Client: The target is a type II toxin-antitoxin system RelE/ParE family toxin from Prevotellaceae: MELRWLPFASEQLRADMQYVVDNFGEITAKKSLRRILDKVNELRKNPDIGIWDKKFSSDGIKVRHLNIGPNMVFYLIDRYEVVVIAVMHCKQSSYVINRAIRYALKNFFES

The starting minibinder is: DISHYDFKQELMNVIFDDFDDDDDDDDDGSGSKSSIKSLLSKLSRSFEKLINANPSNASKAKRIFRRILNSDYDSSLDVIFDVMEFFQFLYDN

A model of the two together, with the target as the first chain:
Amino acid sequence: MELRWLPFASEQLRADMQYVVDNFGEITAKKSLRRILDKVNELRKNPDIGIWDKKFSSDGIKVRHLNIGPNMVFYLIDRYEVVVIAVMHCKQSSYVINRAIRYALKNFFES
Amino acid sequence: DISHYDFKQELMNVIFDDFDDDDDDDDDGSGSKSSIKSLLSKLSRSFEKLINANPSNASKAKRIFRRILNSDYDSSLDVIFDVMEFFQFLYDN
């Protein structure tokens, strides 16, 4: 399957990695980023490995997420592509996460 | 296409090259700038291959990549994210 990132998700990932740089250093941040990107790249061959997010899924759109260290990477499967829609932190409240996912889905369908 | 798929994989390999030759030296900060220069040099070679294979967007792609090569980066993470943005541009076109 093809893999792409919504700009919202890339911006969130960049912010998370900058936090790691600021608190743990650049070497740690690069290792974390590599781990995230390698795991996300597995979705091209195995898009169903993520945890199913039933509440965000609908007819024809399956929403799943990966837990990679403290990061939650949300994606959808749309025919022949996997789209990374959001990157959240596990310490964020379910309210914040739900709002971010709904925002990301709105932007995906309006594009 | 198959070409953009192979390019994605080549870029990931270049970005996360694990030779680790700079991590052991603990240079006074010049090691970080040296790693960025090495990364940009490898990216330049990979980019030339891409442009030769996909001429339809060559002029716009050349401007974006030239901007990345000429930027004064303080962090290899910023290079990685700019390259990811460029990769997404090529996928979208």

Consultant: All structures and binding effects discussed here are computed predictions rather than measurements.

Client: Suppose the first round swaps in Y5F, E85Q and D92N. Binder Tyr5 rests against target Arg44, while the other two have no stable contact. Is that an upgrade?

Consultant: No, the prediction is more of a wash, so the starting design remains the reference, our best so far. Binder Phe5 and Gln85 find no steady partner, Asn92 grazes target Arg4, and binder Gln88 gains packing against target Trp5.

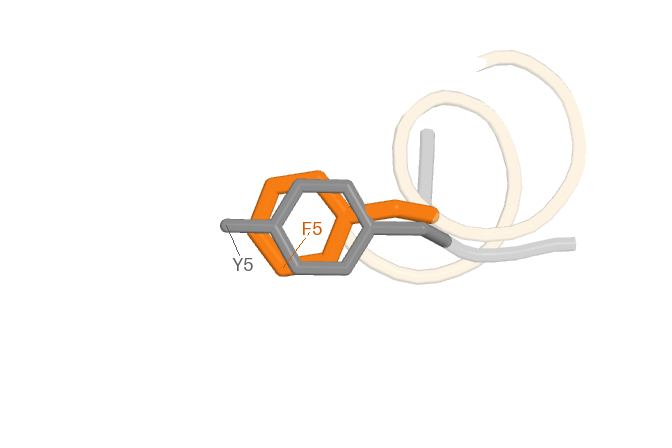
Y5F, with the old binder overlaid on the new pose, the old side chain gray and the new orange; target residues, blue elsewhere, are too distant to appear. The close-ups each come from a single predicted structure, whose polar contacts are dashed; the text follows the consensus of the predictions, so the two can differ.

Client: Does E85Q alone, at that unengaged helix 4 position, weaken or strengthen the modelled grip?

Consultant: Neither, the predicted grip is essentially unchanged. The variant's placement is uncertain, so contacts offer no explanation.

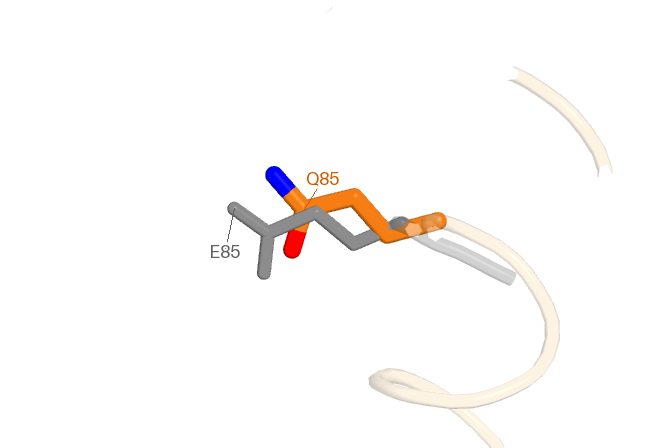
E85Q, with no target residue near enough to draw.

Client: Binder Gln9, in helix 1, just brushes target Asn41. Does Q9I make a better binder?

Consultant: No, it is predicted to be no different. Isoleucine brushes the same residue, suggesting a peripheral position.

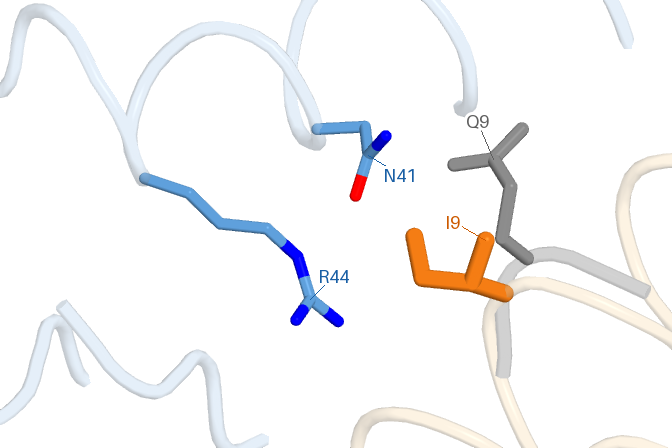
Q9I beside target Asn41 and Arg44.

Client: Binder Ser75, in a loop, hydrogen-bonds to target Glu26. Is the S75H variant predicted to bind less well than the reference?

Consultant: No, it is predicted to do about as well. Histidine keeps the bond and leans on that glutamate, and binder Met84 gains contact with target Trp5. Either hydrogen-bond donor seems adequate.

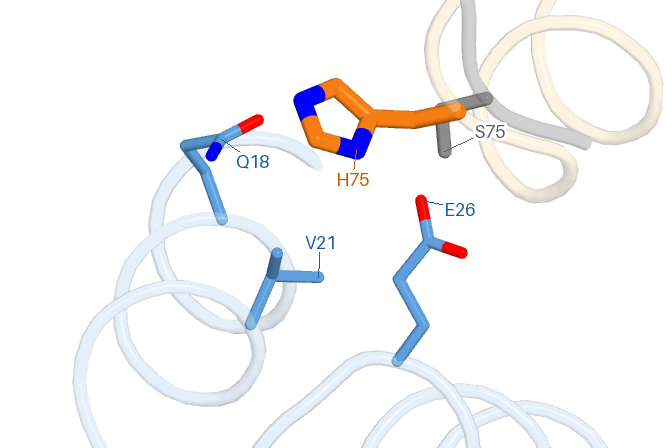
S75H with target Gln18, Val21 and Glu26.

Client: Binder His4, in helix 1, grazes target Glu2. Would H4K outcompete the reference?

Consultant: Plausibly not; they are predicted to be evenly matched. Lysine could pair with glutamate in principle, but no reliable pose supports that here.

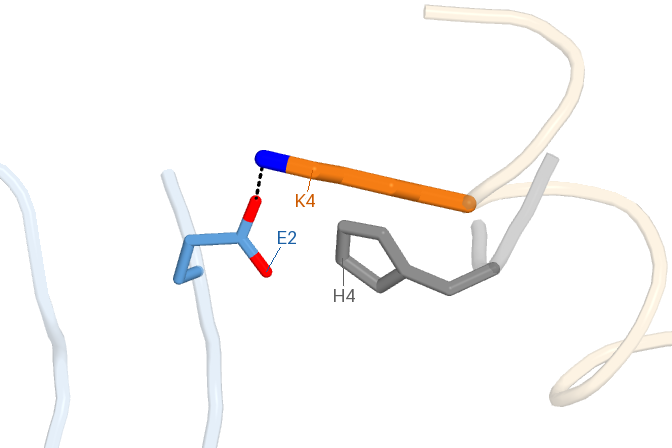
H4K near target Glu2.

Client: Suppose helix 4 takes S76L, F81L and Q88A. Binder Ser76 hydrogen-bonds to target Glu26, and binder Phe81 lies against target Leu13, Arg14, Met17 and Leu33. Binder Gln88 contacts target Arg4 and bonds to the backbone of target Trp5. Is that an upgrade?

Consultant: No, a predicted downgrade. The pose is uncertain. Losing polar side chains or shrinking the aromatic one could hurt, but this round cannot separate them.

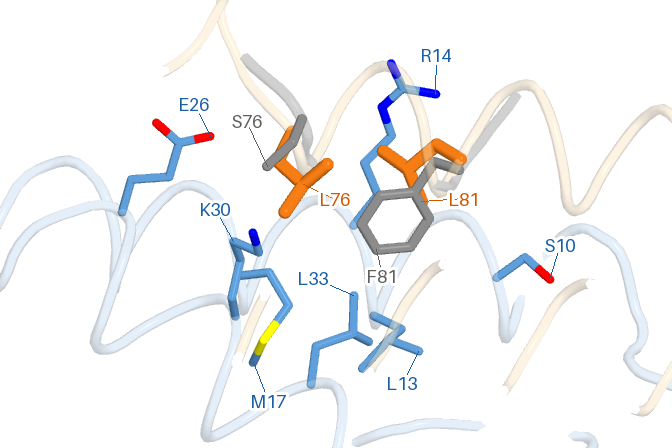
F81L and S76L on the earlier pose, with target Leu13, Arg14, Met17, Glu26 and Leu33.

Client: Do S32A, L77K and D82Q weaken or strengthen the computed grip? Binder Ser32 grazes target Glu26, binder Leu77 skims a patch including target Met17, Lys30 and Leu33, and binder Asp82 forms a salt bridge with target Arg14.

Consultant: They are predicted to weaken it. No dependable pose emerges, but removing a charge pair and placing lysine near target Lys30 are both plausible costs.

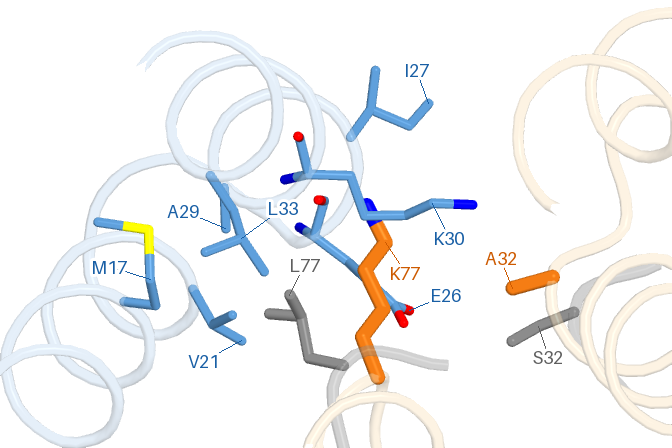
L77K and S32A on the earlier pose, with target Met17, Glu26, Lys30 and Leu33.

Client: Binder Asp18, in helix 1, has no lasting target contact. Does D18S make a better binder?

Consultant: Yes, by prediction it does, and it becomes the reference. Serine has no lasting contact either, and binder Met12 loses its packing against target Leu37, so the contacts don't explain the gain.

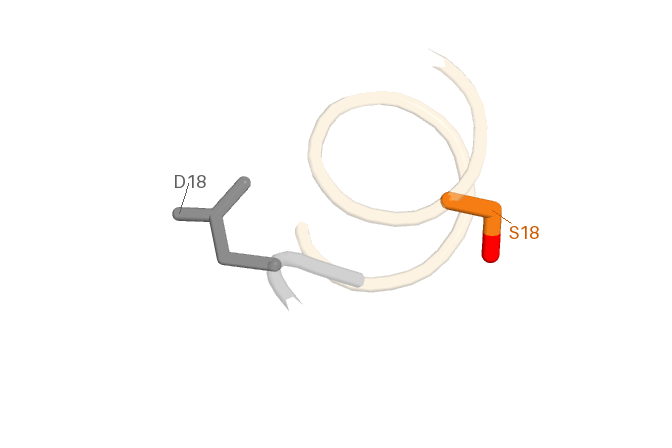
D18S, with the old binder overlaid on the new pose and no target residue in range.

Client: Binder Ile80, in helix 4, sits against target Leu33. Is the I80L variant expected to bind less well than the new reference?

Consultant: Yes, it is predicted to do less well. The pose is unresolved. Both side chains are hydrophobic and equal in size, so isoleucine's branching may fit better.

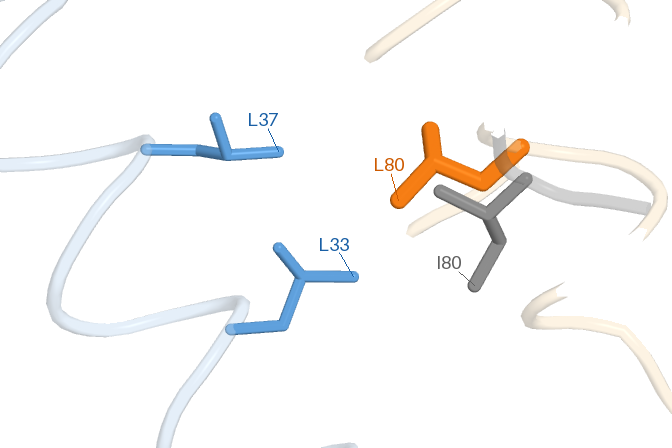
I80L with target Leu33 and Leu37.

Client: Binder Phe16, in helix 1, rests on target Arg34 and Leu37. Would F16Y outcompete the reference?

Consultant: Plausibly not; the predictions look evenly matched. Tyrosine keeps both contacts, though binder Gln88 loses its bond to target Trp5. The shared ring probably does the work.

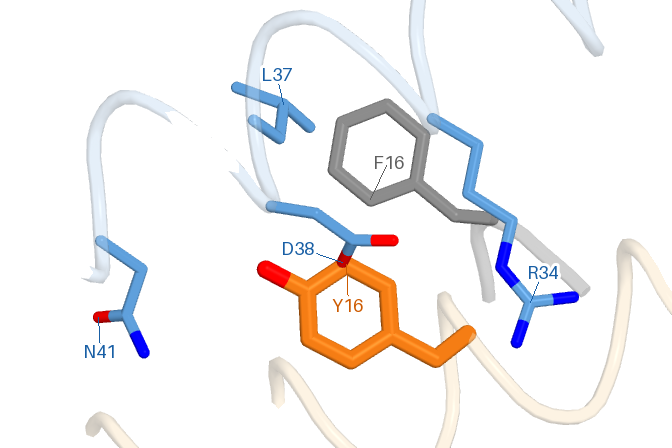
F16Y, with the old binder overlaid on the new pose, near target Arg34 and Leu37.

Client: Suppose N13L, S75V and D92S go in. Binder Asn13 has no steady partner, Ser75 bonds to target Glu26, and binder Asp92 brushes target Arg4. Is that an upgrade?

Consultant: No, a large predicted downgrade. There is no trustworthy pose. Unlike serine or histidine, valine's side chain cannot hydrogen-bond to the glutamate, but the other edits may share the blame.

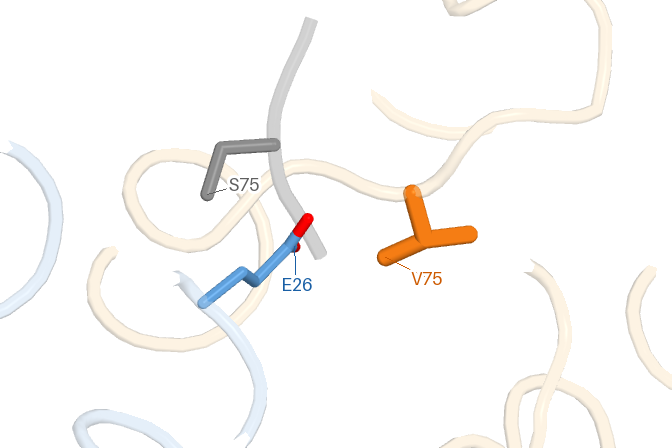
S75V on the earlier pose, beside target Glu26.

Client: Do F16Q, F19E and S75N weaken or strengthen the expected grip? Binder Phe16 covers target Arg34 and Leu37, binder Phe19 meets target Lys30, and binder Ser75 bonds to target Glu26.

Consultant: They weaken the modelled grip. The new contacts are uncertain. Asparagine can still donate a hydrogen bond, so losing two aromatic faces from helix 1 is the likelier cause.

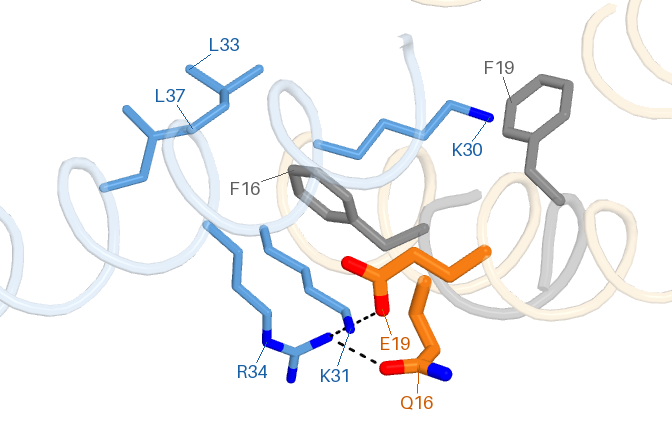
F16Q and F19E with target Lys30, Arg34 and Leu37.

Client: Does F81R make a better binder? It replaces the ring lying against target Leu13, Arg14, Met17 and Leu33.

Consultant: No, a far worse one by prediction. It has no reliable pose. Arginine would bring charge into a largely hydrophobic patch, beside a target arginine that probably repels it.

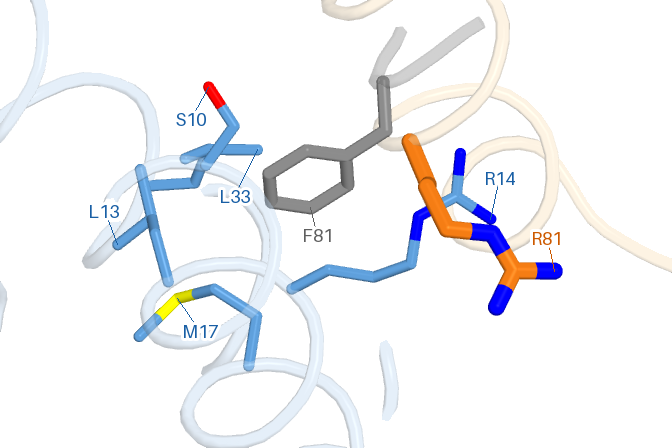
F81R on the earlier pose, with target Leu13, Arg14, Met17 and Leu33.

Client: Is the variant with D17Y, D20Q and L77I predicted to bind less well than the reference? Binder Asp17 grazes target Arg34, binder Asp20 has no stable contact, and Leu77 now presses on target Lys30 and Leu33.

Consultant: Yes, it is expected to bind less well. Binder Tyr17 has no steady partner, and Gln20 brushes target Arg34. Binder Ile77 keeps both contacts and adds target Ala29. The contacts don't clearly explain the loss, though removing two acids near a basic surface may matter.

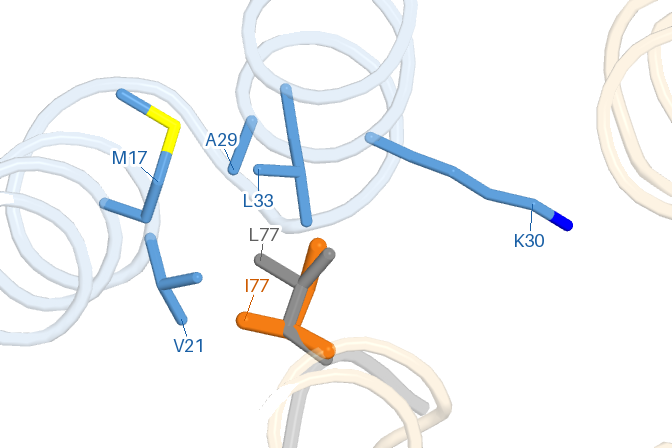
L77I with target Ala29, Lys30 and Leu33.

Client: Would I80N, replacing the isoleucine against target Leu33, outcompete the reference?

Consultant: No, it is predicted to lose by a wide margin. Its placement is uncertain, but a polar amide probably suits that greasy contact poorly. Together with I80L, this suggests that both shape and hydrophobicity count.

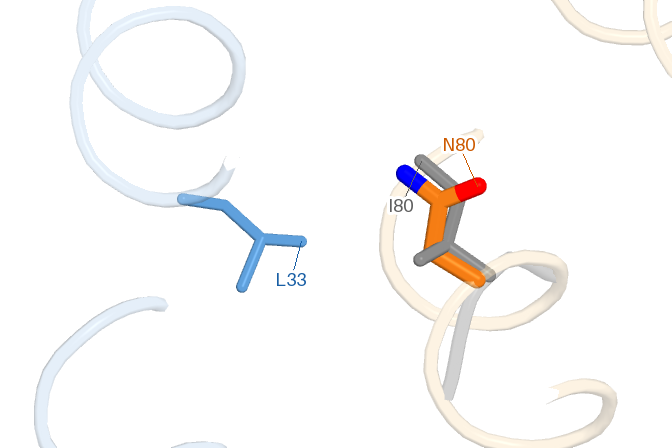
I80N beside target Leu33.

Client: Suppose a round brings Y5R, F16G and L77V. Binder Tyr5 now hydrogen-bonds to target Asn41 and rests on target Arg44. Binder Phe16 meets target Arg34 and Leu37, and binder Leu77 meets target Lys30 and Leu33. Is that an upgrade?

Consultant: No, a computed downgrade. Without a firm pose or separate edits, the cause is open: glycine removes a ring and can loosen a helix, valine has less reach, and arginine may repel target Arg44.

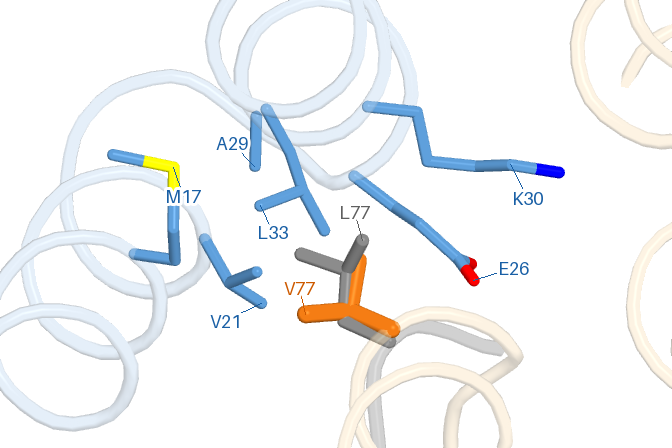
L77V with target Met17, Lys30 and Leu33.

Client: Does Y5F alone weaken or strengthen the modelled grip? It takes the hydroxyl off the tyrosine touching target Asn41 and Arg44.

Consultant: It strengthens the predicted grip and joins D18S in the reference. Binder Phe5 nestles against target Leu3, Asn41 and Arg44, and binder Asp6 gains a salt bridge to that arginine. The plain ring may settle in better here. It made no steady contact in the first round, so its benefit seems to depend on the surrounding sequence.

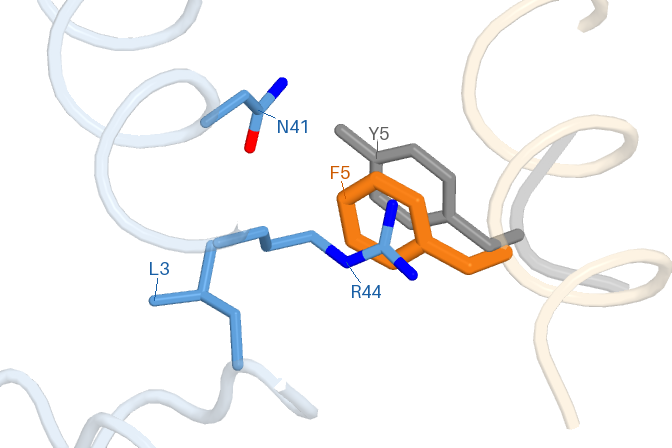
Y5F with target Leu3, Asn41 and Arg44.

Client: Do E85Q, Q88A and F89I in helix 4 make a better binder? Binder Glu85 and Phe89 lack steady contacts, while Gln88 touches target Arg4 and bonds to the backbone of target Trp5.

Consultant: Yes, a far better one by prediction, and all three are kept. Binder Gln85, Ala88 and Ile89 gather around target Pro7. The glutamine also hydrogen-bonds to target Ser10 and Glu11, while the alanine and binder Met84 meet target Trp5.

Target Lys30 trades its contact with binder Phe19 for a backbone hydrogen bond with binder Phe16 and a salt bridge with binder Asp20. Binder Tyr91 stops packing against target Glu2 and Arg4.

Smaller side chains may let the helix sit closer, and glutamine avoids repelling target Glu11. No single edit earns the credit, since E85Q alone was neutral earlier and Q88A was part of a losing set.

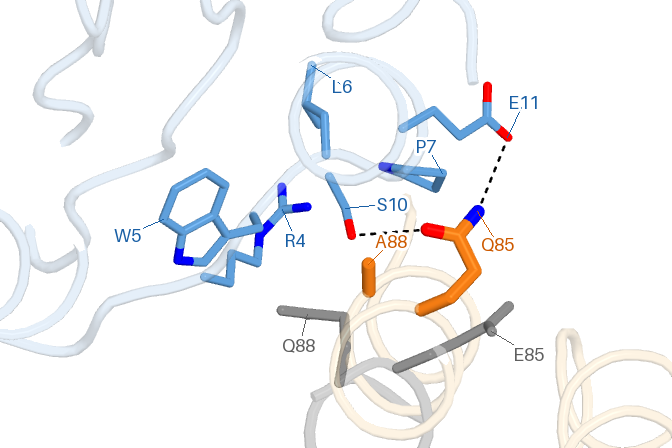
Q88A and E85Q with target Arg4, Trp5, Pro7, Ser10 and Glu11.

Client: Which design is best overall?

Consultant: The one carrying Y5F, D18S, E85Q, Q88A and F89I, which has a confidently modelled interface and is predicted to bind far better than the start: DISHFDFKQELMNVIFDSFDDDDDDDDDGSGSKSSIKSLLSKLSRSFEKLINANPSNASKAKRIFRRILNSDYDSSLDVIFDVMQFFAILYDN

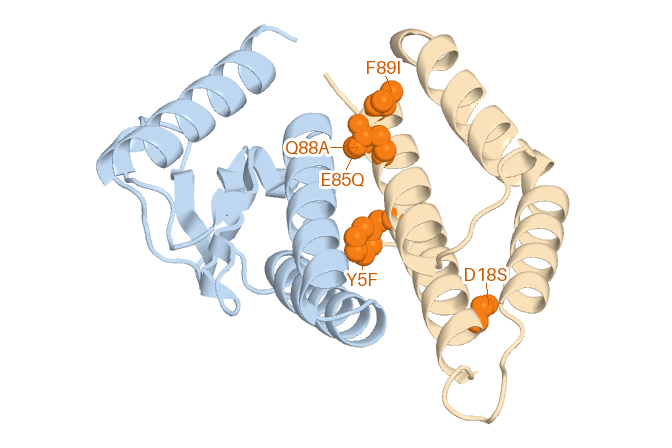
The final complex, with the target pale blue, the binder pale orange and side chains changed from the start as orange spheres.

Client: What does this target want from a binder?

Consultant: The predictions favor a hydrophobic core on helix 4, with binder Ile80, Phe81 and Met84 covering target Leu13, Met17, Leu33 and Leu37, and binder Leu77 alongside. On helix 1 they favor phenylalanine or tyrosine at 16 and, in this background, phenylalanine at 5 and an unexplained serine at 18. Binder Gln85, Ala88 and Ile89 are favored as a set around target Trp5 and Pro7.

Around that core, the models place a hydrogen-bond donor at binder position 75 against target Glu26, and binder acids at 17, 20, 78 and 82 against target Arg34, Lys30 and Arg14.

They most clearly disfavor arginine at binder position 81 and asparagine, or even leucine, at 80. Removing the ring at 16, the donor at 75 or the surrounding acids also looks risky, though that evidence comes only from combined edits.